A binder that settles on a surface of helices and loops has to reconcile two kinds of chemistry: it must cover nonpolar groups closely while leaving no charge or backbone polar group buried without a partner. That problem was posed here to a nanobody (VHH) directed at a LysR substrate binding domain-containing protein from Alphaproteobacteria. All structures and binding effects described below were computed, and none was measured.

Target sequence: MTEGNLVDIVADGFDFGVRSQPLVPSDMIAIPLGPARRYAVVATPTYFESREPPKVPSDLMAHACIRTRLPNGALFRWHFEAEGQPVHVDVEGPITLDEASLARIAVLDGLGIGYFMESDVREDIETGRLVRVLDAWTPPLAPLCLYYPSRRNPPAAFKVFVDLARELARSSRPR

Starting nanobody: QVQLVESGGGLVQPGRSLRLSCAASGYDLSISNMAWYRQAPGKQRELVASIGRSGQAYYADSVKGRFTISRDNGKNTVYLQMNSLKPEDTAVYYCNVPAYDYWGQGTQVTVSS

In silico complex, binder last:
């Protein structure tokens, strides 16, 4: 059973996709788009002034959690892991939003705990606007990869596009 | 207007049992996670137990095996069955709807010999 978001990108008549590295079919060329990804569970320091921070994922049942909805209408499930085993929690909260950027705004306003890709909230964590919790339960994930069939010499424009994508991904992550 | 009203507290001897109730008005508990907290004098409020809308329950280590959280959606009420009570369980107990940060007024539980 494979999990992951498949994103098809059509560029100059050449089809390729974006998928986490373990999910790329073995007959494809896979180009890593940066370092390993990681989720972050965050809320404002003010939200935690009157509430004990969660120590384990099940503690989230006692918190207001800002949820997001996938394009197909389903709620995005918060993924956690312990010793390589998945852990699932039914989170609930006052607001469910269709975009991570709106969810981040709600979390920054102190409405509850949110679950994001670390890169989306890295600056907020570094500046102290958001406090990260449950980090032992959100280990690094495999990096996203751009993939395409190993058939013929790819066009030079495709190689330039891929190299640029790698450069941008690297320059946005380490800081 | 949402109200949560706790009841069932009192003075009991160690080793005895109490059952707390939290009745809601103005809010449907069946669609929500619920939690019980307690606060002893001079201490921070701490989570005791929580229950999801599917009935899945979680407990603090200090009460695991002794306390049971349950719900009766027909009565719009959440319960905390507290068995084998210890003096350390002495506190004001509050019920809470975490999603909207609704709190009751609390009920006093005192365990002393």
């Amino acid at each position: 059973m494979t999990e992951g978001n498949l994103v098809d990108i059509v560029a100059d008549g050449f089809d390729f996709g974006v998928r986490s590295q373990p999910l790329v079919p073995s007959d494809m060329i896979a180009i890593p788009l940066g370092p390993a990804r990681r989720y972050a569970v965050v809320a404002t320091p003010t939200y935690f002034e009157s509430r004990e921070p969660p120590k384990v994922p099940s503690d989230l049942m006692a918190h207001a959690c800002i949820r997001t909805r996938l394009p197909n209408g389903a709620l995005f499930r918060w993924h956690f892991e312990a010793e390589g085993q998945p852990v699932h929690v039914d989170v609930e909260g006052p607001i469910t939003l269709d975009e991570a950027s709106l969810a981040r705004i709600a979390v920054l306003d102190g409405l509850g705990i949110g679950y994001f890709m670390e890169s989306d909230v890295r600056e907020d964590i570094e500046t102290g606007r958001l406090v990260r919790v449950l980090d032992a339960w959100t280990p690094p994930l495999a990096p996203l990869c751009l993939y395409y069939p190993s058939r013929r010499n790819p066009p030079a424009a495709f190689k330039v596009f891929v190299d640029l994508a790698r450069e941008l991904a690297r320059s946005s992550r380490p800081r | 207007q949402v109200q949560l009203v706790e009841s069932g507290g009192g003075l009991v001897q160690p080793g005895r049992s109490l059952r707390l109730s939290c009745a809601a008005s103005g809010y449907d508990l069946s669609i929500s996670n619920m939690a019980w907290y307690r606060q002893a004098p001079g201490k921070q409020r701490e989570l005791v137990a929580s229950i999801g809308r599917s009935g899945q329950a979680y407990y603090a280590d200090s009460v695991k095996g002794r306390f049971t959280i349950s719900r009766d959606n027909g009565k719009n009420t959440v319960y905390l069955q507290m068995n084998s009570l210890k003096p350390e369980d002495t506190a004001v107990y509050y019920c809470n709807v975490p999603a909207y940060d609704y709190w009751g007024q609390g009920t006093q539980v005192t365990v002393s010999s």

Residues were numbered sequentially along each chain, without an antibody numbering scheme. Each variant was made from the working design, the best obtained up to that point, and compared with it. The starting nanobody had no reliable modelled position on the target.

As a result of P98D, in the binder's CDR3, predicted affinity decreased. The replacement exchanged a rigid ring for a carboxylate, but neither version could be placed with confidence, so no contact explained the decline. P98 was retained.

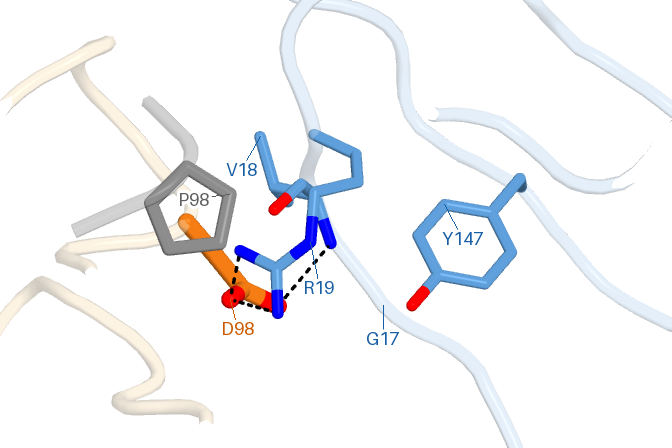
P98D near target G17, V18, R19 and Y147, with the earlier binder superposed on the variant's pose, the old side chain gray, the new one orange and target residues blue. Here and below, any dashes link polar atoms that lie close in one sampled model; the description keeps to bonds found in a majority of the models.

Carrying N33E in CDR1 with P98T and A99L in CDR3, the binder formed a weaker predicted interaction than the working design. Its placement remained uncertain, and the effects of the added charge, the lost proline and the larger leucine could not be separated. None was kept.

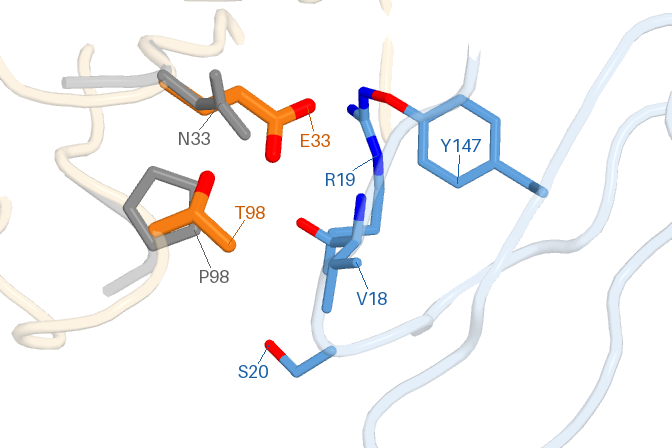
N33E and P98T near target V18, R19, S20 and Y147, with the earlier binder superposed on the variant's pose.

When I31T was introduced into CDR1, binding was predicted to improve. A credible pose emerged, in which T31 just grazed target E92. A small polar side chain may have suited the neighborhood of a carboxylate better than isoleucine, although so light a contact did not explain the gain. This variant became the working design.

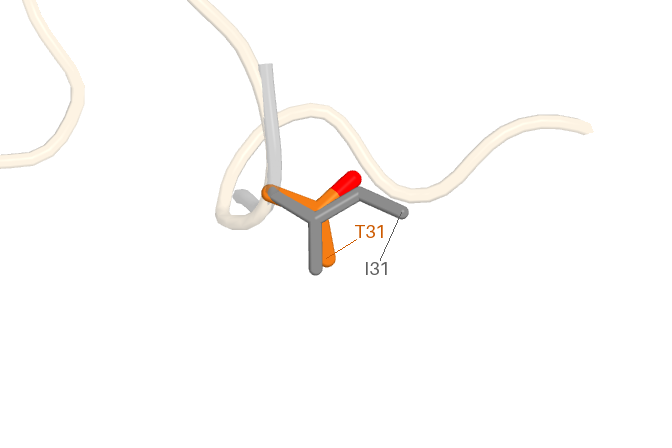
I31T, with no target residue close enough to be drawn.

The variant combining N33K in CDR1, S50F in CDR2 and A99K in CDR3 looked, in the prediction, like a far worse binder. Previously, N33 had rested against target M61 and E92 and hydrogen-bonded to E92 through its backbone, binder S50 had brushed M61, and A99 had lain against target E92 and G93. The variant had no dependable pose. All three side chains had grown, which suggested crowding without identifying a culprit, and the set was discarded.

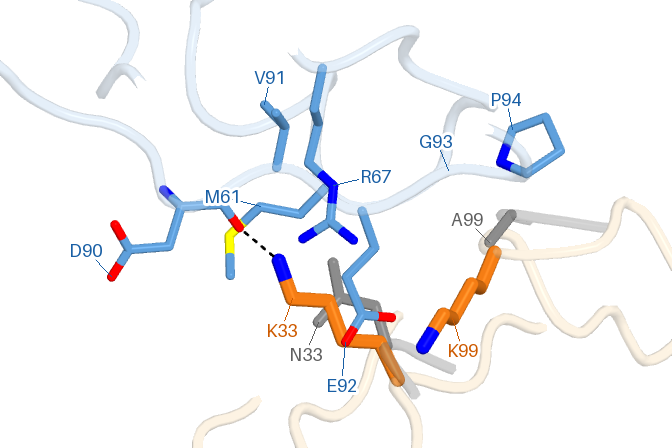
N33K and A99K beside target M61, R67 and the stretch from D90 to P94.

With D101Q in CDR3, computed affinity fell. D101 had formed a salt bridge with target R51, and with neutral glutamine in its place the binder could no longer be positioned reliably. The charge pair probably helped to anchor the loop, and aspartate stayed.

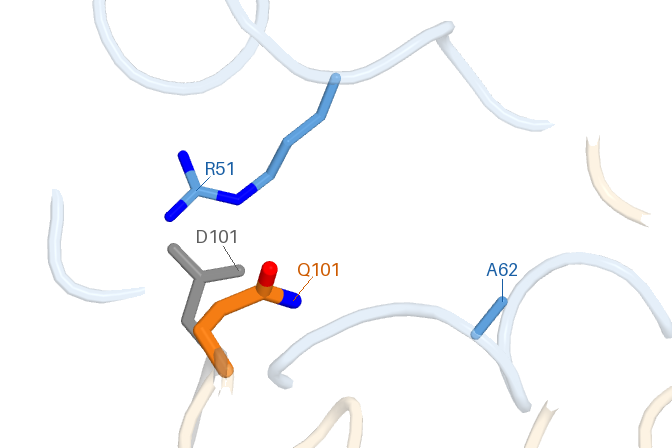
D101Q with target R51 and A62.

Bearing P98Y in CDR3, the binder made a much weaker modelled interaction than the working design. Proline had fitted against target A62 and H63, whereas the tyrosine variant had no well-defined placement. The large aromatic ring may have lacked room, or the loop may have needed proline's backbone constraint. Proline was again retained.

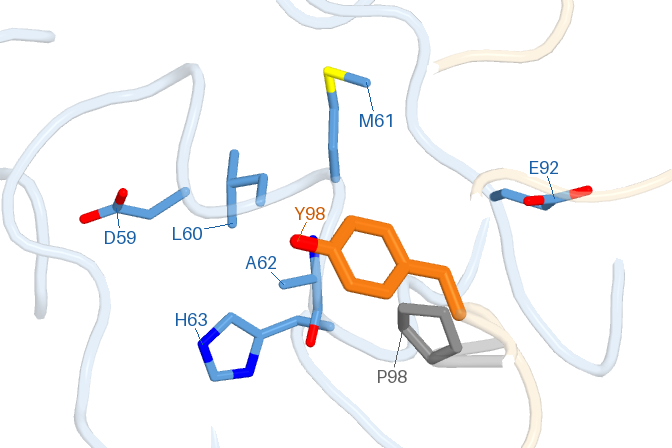
P98Y near target M61, A62, H63 and E92, with the variant superposed on the earlier design's pose.

Once S32N was introduced into CDR1, binding was expected to weaken. Serine had made only marginal contact with target E92, yet asparagine left the pose uncertain. That contact offered little explanation, though the larger amide might have disturbed the loop. The replacement was dropped.

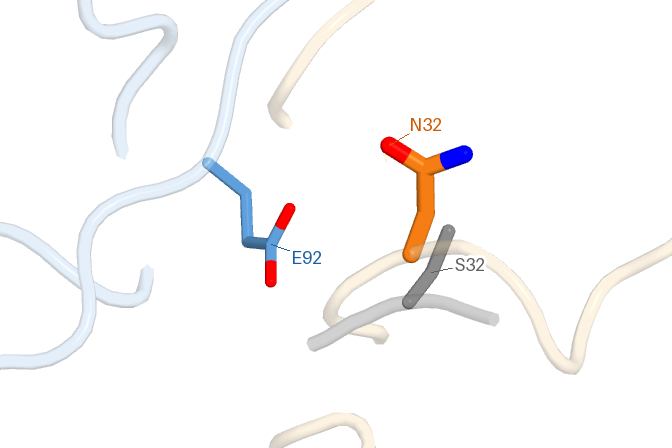
S32N with target E92.

The I51A variant, altered in CDR2, appeared neither better nor worse in predicted binding. Both side chains only skimmed target M61, and a new hydrogen bond between binder S54 and target D90 brought no evident advantage. Bulk at this position seemed to matter little to the interface, and the working design kept I51.

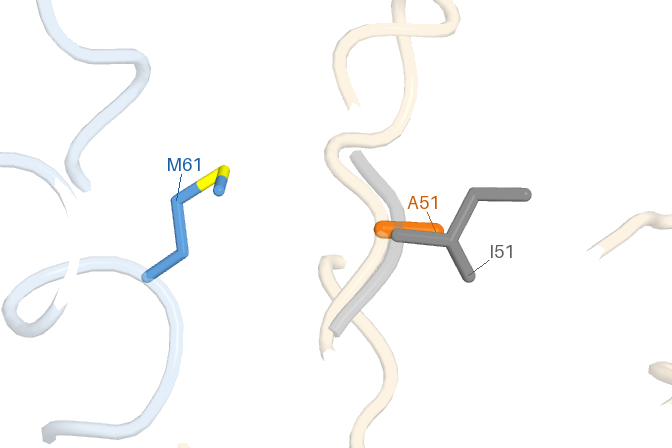
I51A with target M61.

As a result of R53K in CDR2, predicted affinity increased greatly. Arginine had formed a salt bridge with target E92 but had also lain close to the positive charge of target R67. Lysine preserved the bridge without that close approach. Elsewhere, binder N33 gained a hydrogen bond to the backbone of target M61, and binder A35 and Y37 came to rest on target A62. Relief of the repulsion probably let the binder seat more closely, and K53 was carried forward.

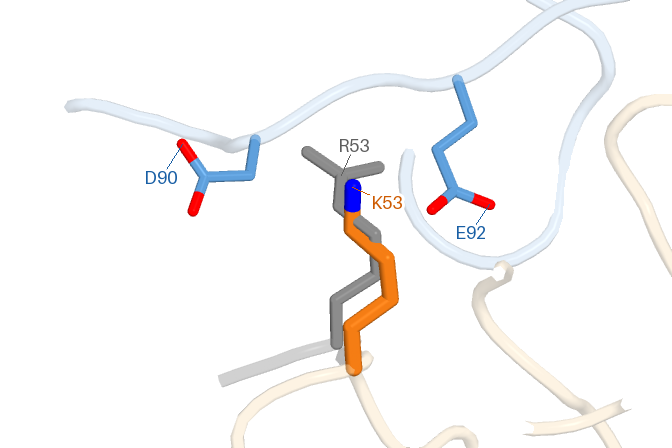
R53K with target D90 and E92.

Carrying S50Y in CDR2, the binder formed a far weaker predicted interaction than the working design. Serine had scarcely reached target M61 and A62. Tyrosine pressed against both, as well as target S58 and D59, and made hydrogen bonds to that latter pair, including their backbone. Binder Y37 also gained packing on target R51, and L47 a backbone hydrogen bond to target E52. However, A35 and Y37 lost their packing on A62, and binder Q44 lost its packing on E52. The ring seemed to have won its own contacts by levering its neighbors out of place, and it was rejected.

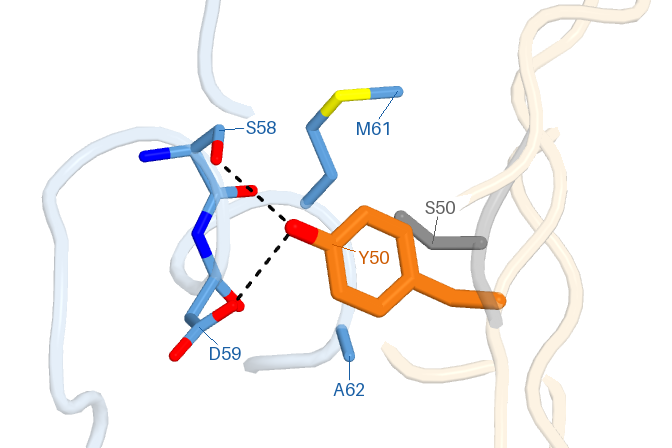
S50Y with target S58, D59, M61 and A62.

When A35V was introduced at the end of CDR1, binding was predicted to weaken sharply. Valine still lay against target A62, but binder Y37 lost both its packing and its hydrogen bond there, and Q44 lost its hydrogen bond to the backbone of target F48. The branched side chain probably acted as a spacer where only a methyl group fitted. Alanine remained.

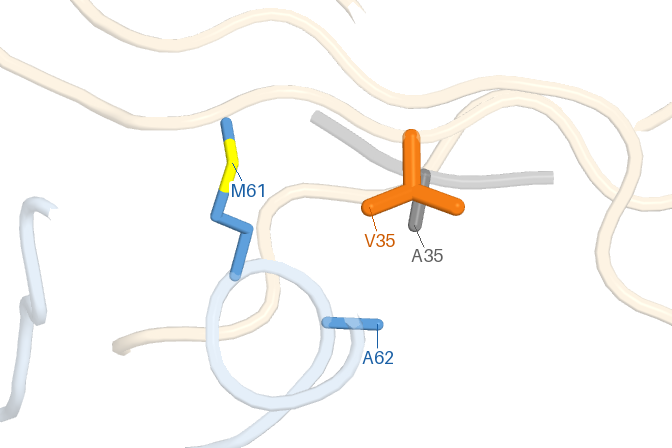
A35V with target M61 and A62.

The variant with S50A, Q56S and Y58H, all in CDR2, was modelled as a better binder than the working design. A50 packed against target M61, which serine had only brushed, while S56, like the glutamine before it, hardly met that residue. Binder Y58 had leaned on target S58 and M61; histidine kept the packing on S58 and formed hydrogen bonds to S58 and D59. Neither H58 nor binder N33 now packed on M61. A methyl group beside methionine and an imidazole beside polar side chains were both plausible matches, but no replacement was tested alone. All three entered the working design.

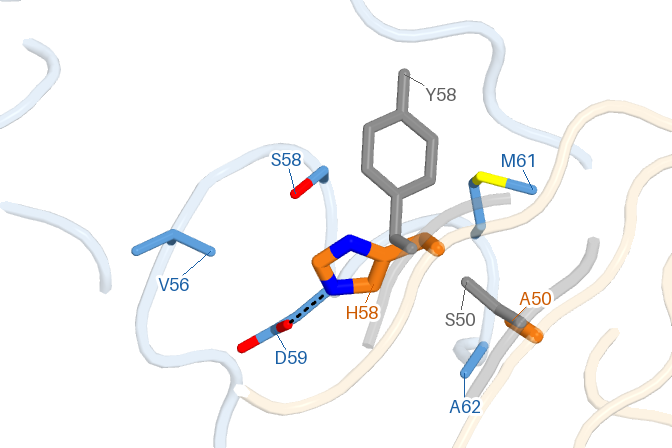
Y58H and S50A with target V56, S58, D59, M61 and A62.

With N33K alone in CDR1, computed affinity decreased. Lysine preserved the packing and backbone hydrogen bond at target E92, lay against M61 and hydrogen-bonded to the backbone of target D90, while binder R45 gained packing on target R51. Asparagine's hydrogen bond to the M61 backbone, however, was gone. The short amide apparently served better than a long, flexible cation, even near acidic residues, and N33 stayed.

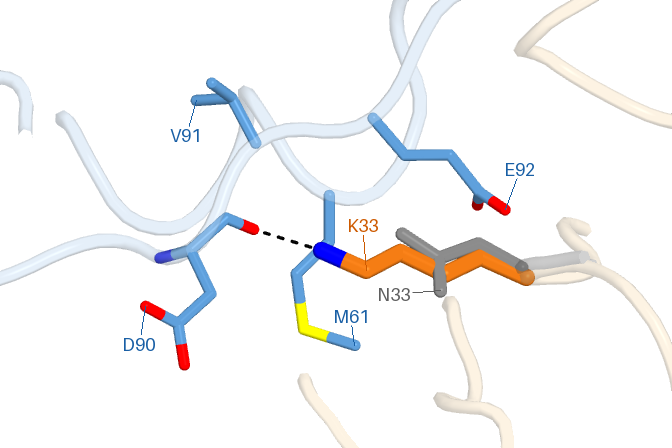
N33K with target M61, D90, V91 and E92.

Bearing N33G in CDR1, G52R in CDR2 and A99G in CDR3, the binder made a much weaker predicted interaction, and its pose became unreliable. The glycines removed the amide that had bonded to the target M61 backbone and the methyl group that had covered target G93. Arginine added bulk and charge where G52 had just reached M61. Any of these could have contributed, and none was adopted.

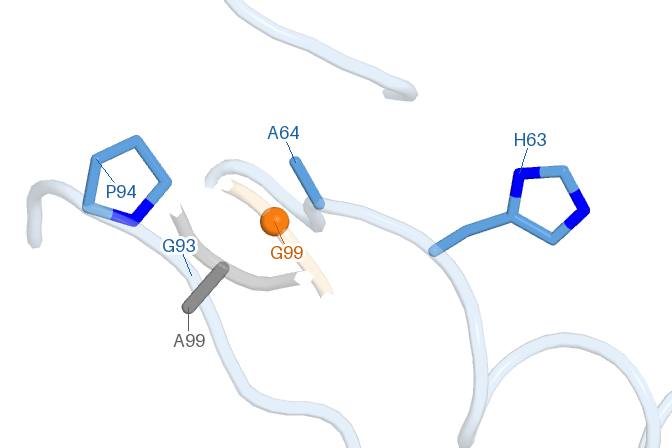
A99G near target H63, A64, G93 and P94, with the variant superposed on the earlier design's pose.

When G52S was introduced into CDR2, binding was expected to stay about the same. Serine, like glycine, made only glancing contact with target M61. A small side chain thus appeared to be tolerated without adding anything, and G52 was kept.

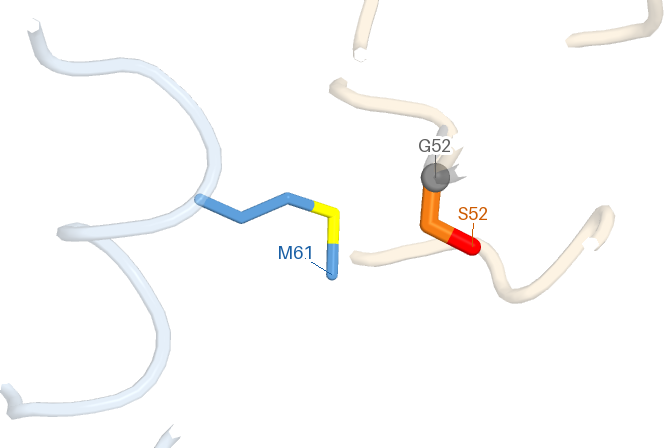
G52S with target M61.

The best design overall carried I31T, S50A, R53K, Q56S and Y58H. It had a confidently modelled interface and was predicted to bind far better than the starting nanobody.

Final sequence: QVQLVESGGGLVQPGRSLRLSCAASGYDLSTSNMAWYRQAPGKQRELVAAIGKSGSAHYADSVKGRFTISRDNGKNTVYLQMNSLKPEDTAVYYCNVPAYDYWGQGTQVTVSS

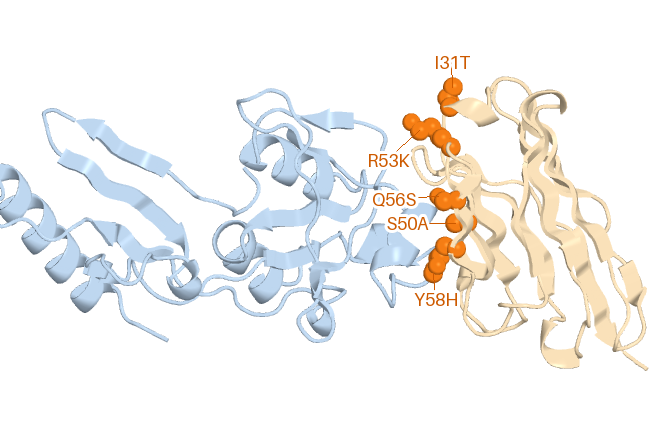
The whole final complex, with the target pale blue, the binder pale orange and the side chains that differ from the start shown as orange spheres.

Taken together, the predictions favored a close fit over target M61 and A62, flanked by charge pairs. That fit used small residues at binder positions 35 and 50, both alanine in the final design, and proline at 98 against target A62 and H63. The preferred charges were lysine at 53, pairing with target E92 while avoiding R67, and aspartate at 101, pairing with target R51. Asparagine at 33 supplied a hydrogen bond to the M61 backbone, and threonine at 31 and serine at 32 were preferred at the margin. Histidine at 58, beside target S58 and D59, was supported only as part of a combination.

The modelled interface also drew on binder A99 and Y100, covering target G93 and P94, and on framework residues Y37 and Q44 to L47, which met target F48, R51, E52, D59 and A62. Of these, only A99 was varied, and never alone. The predictions argued against added bulk at binder positions 35, 50 and 98, lysine at 33, arginine at 53 and loss of the charge at 101. Above all, they disfavored side chains that made new contacts at the expense of the close packing on target A62.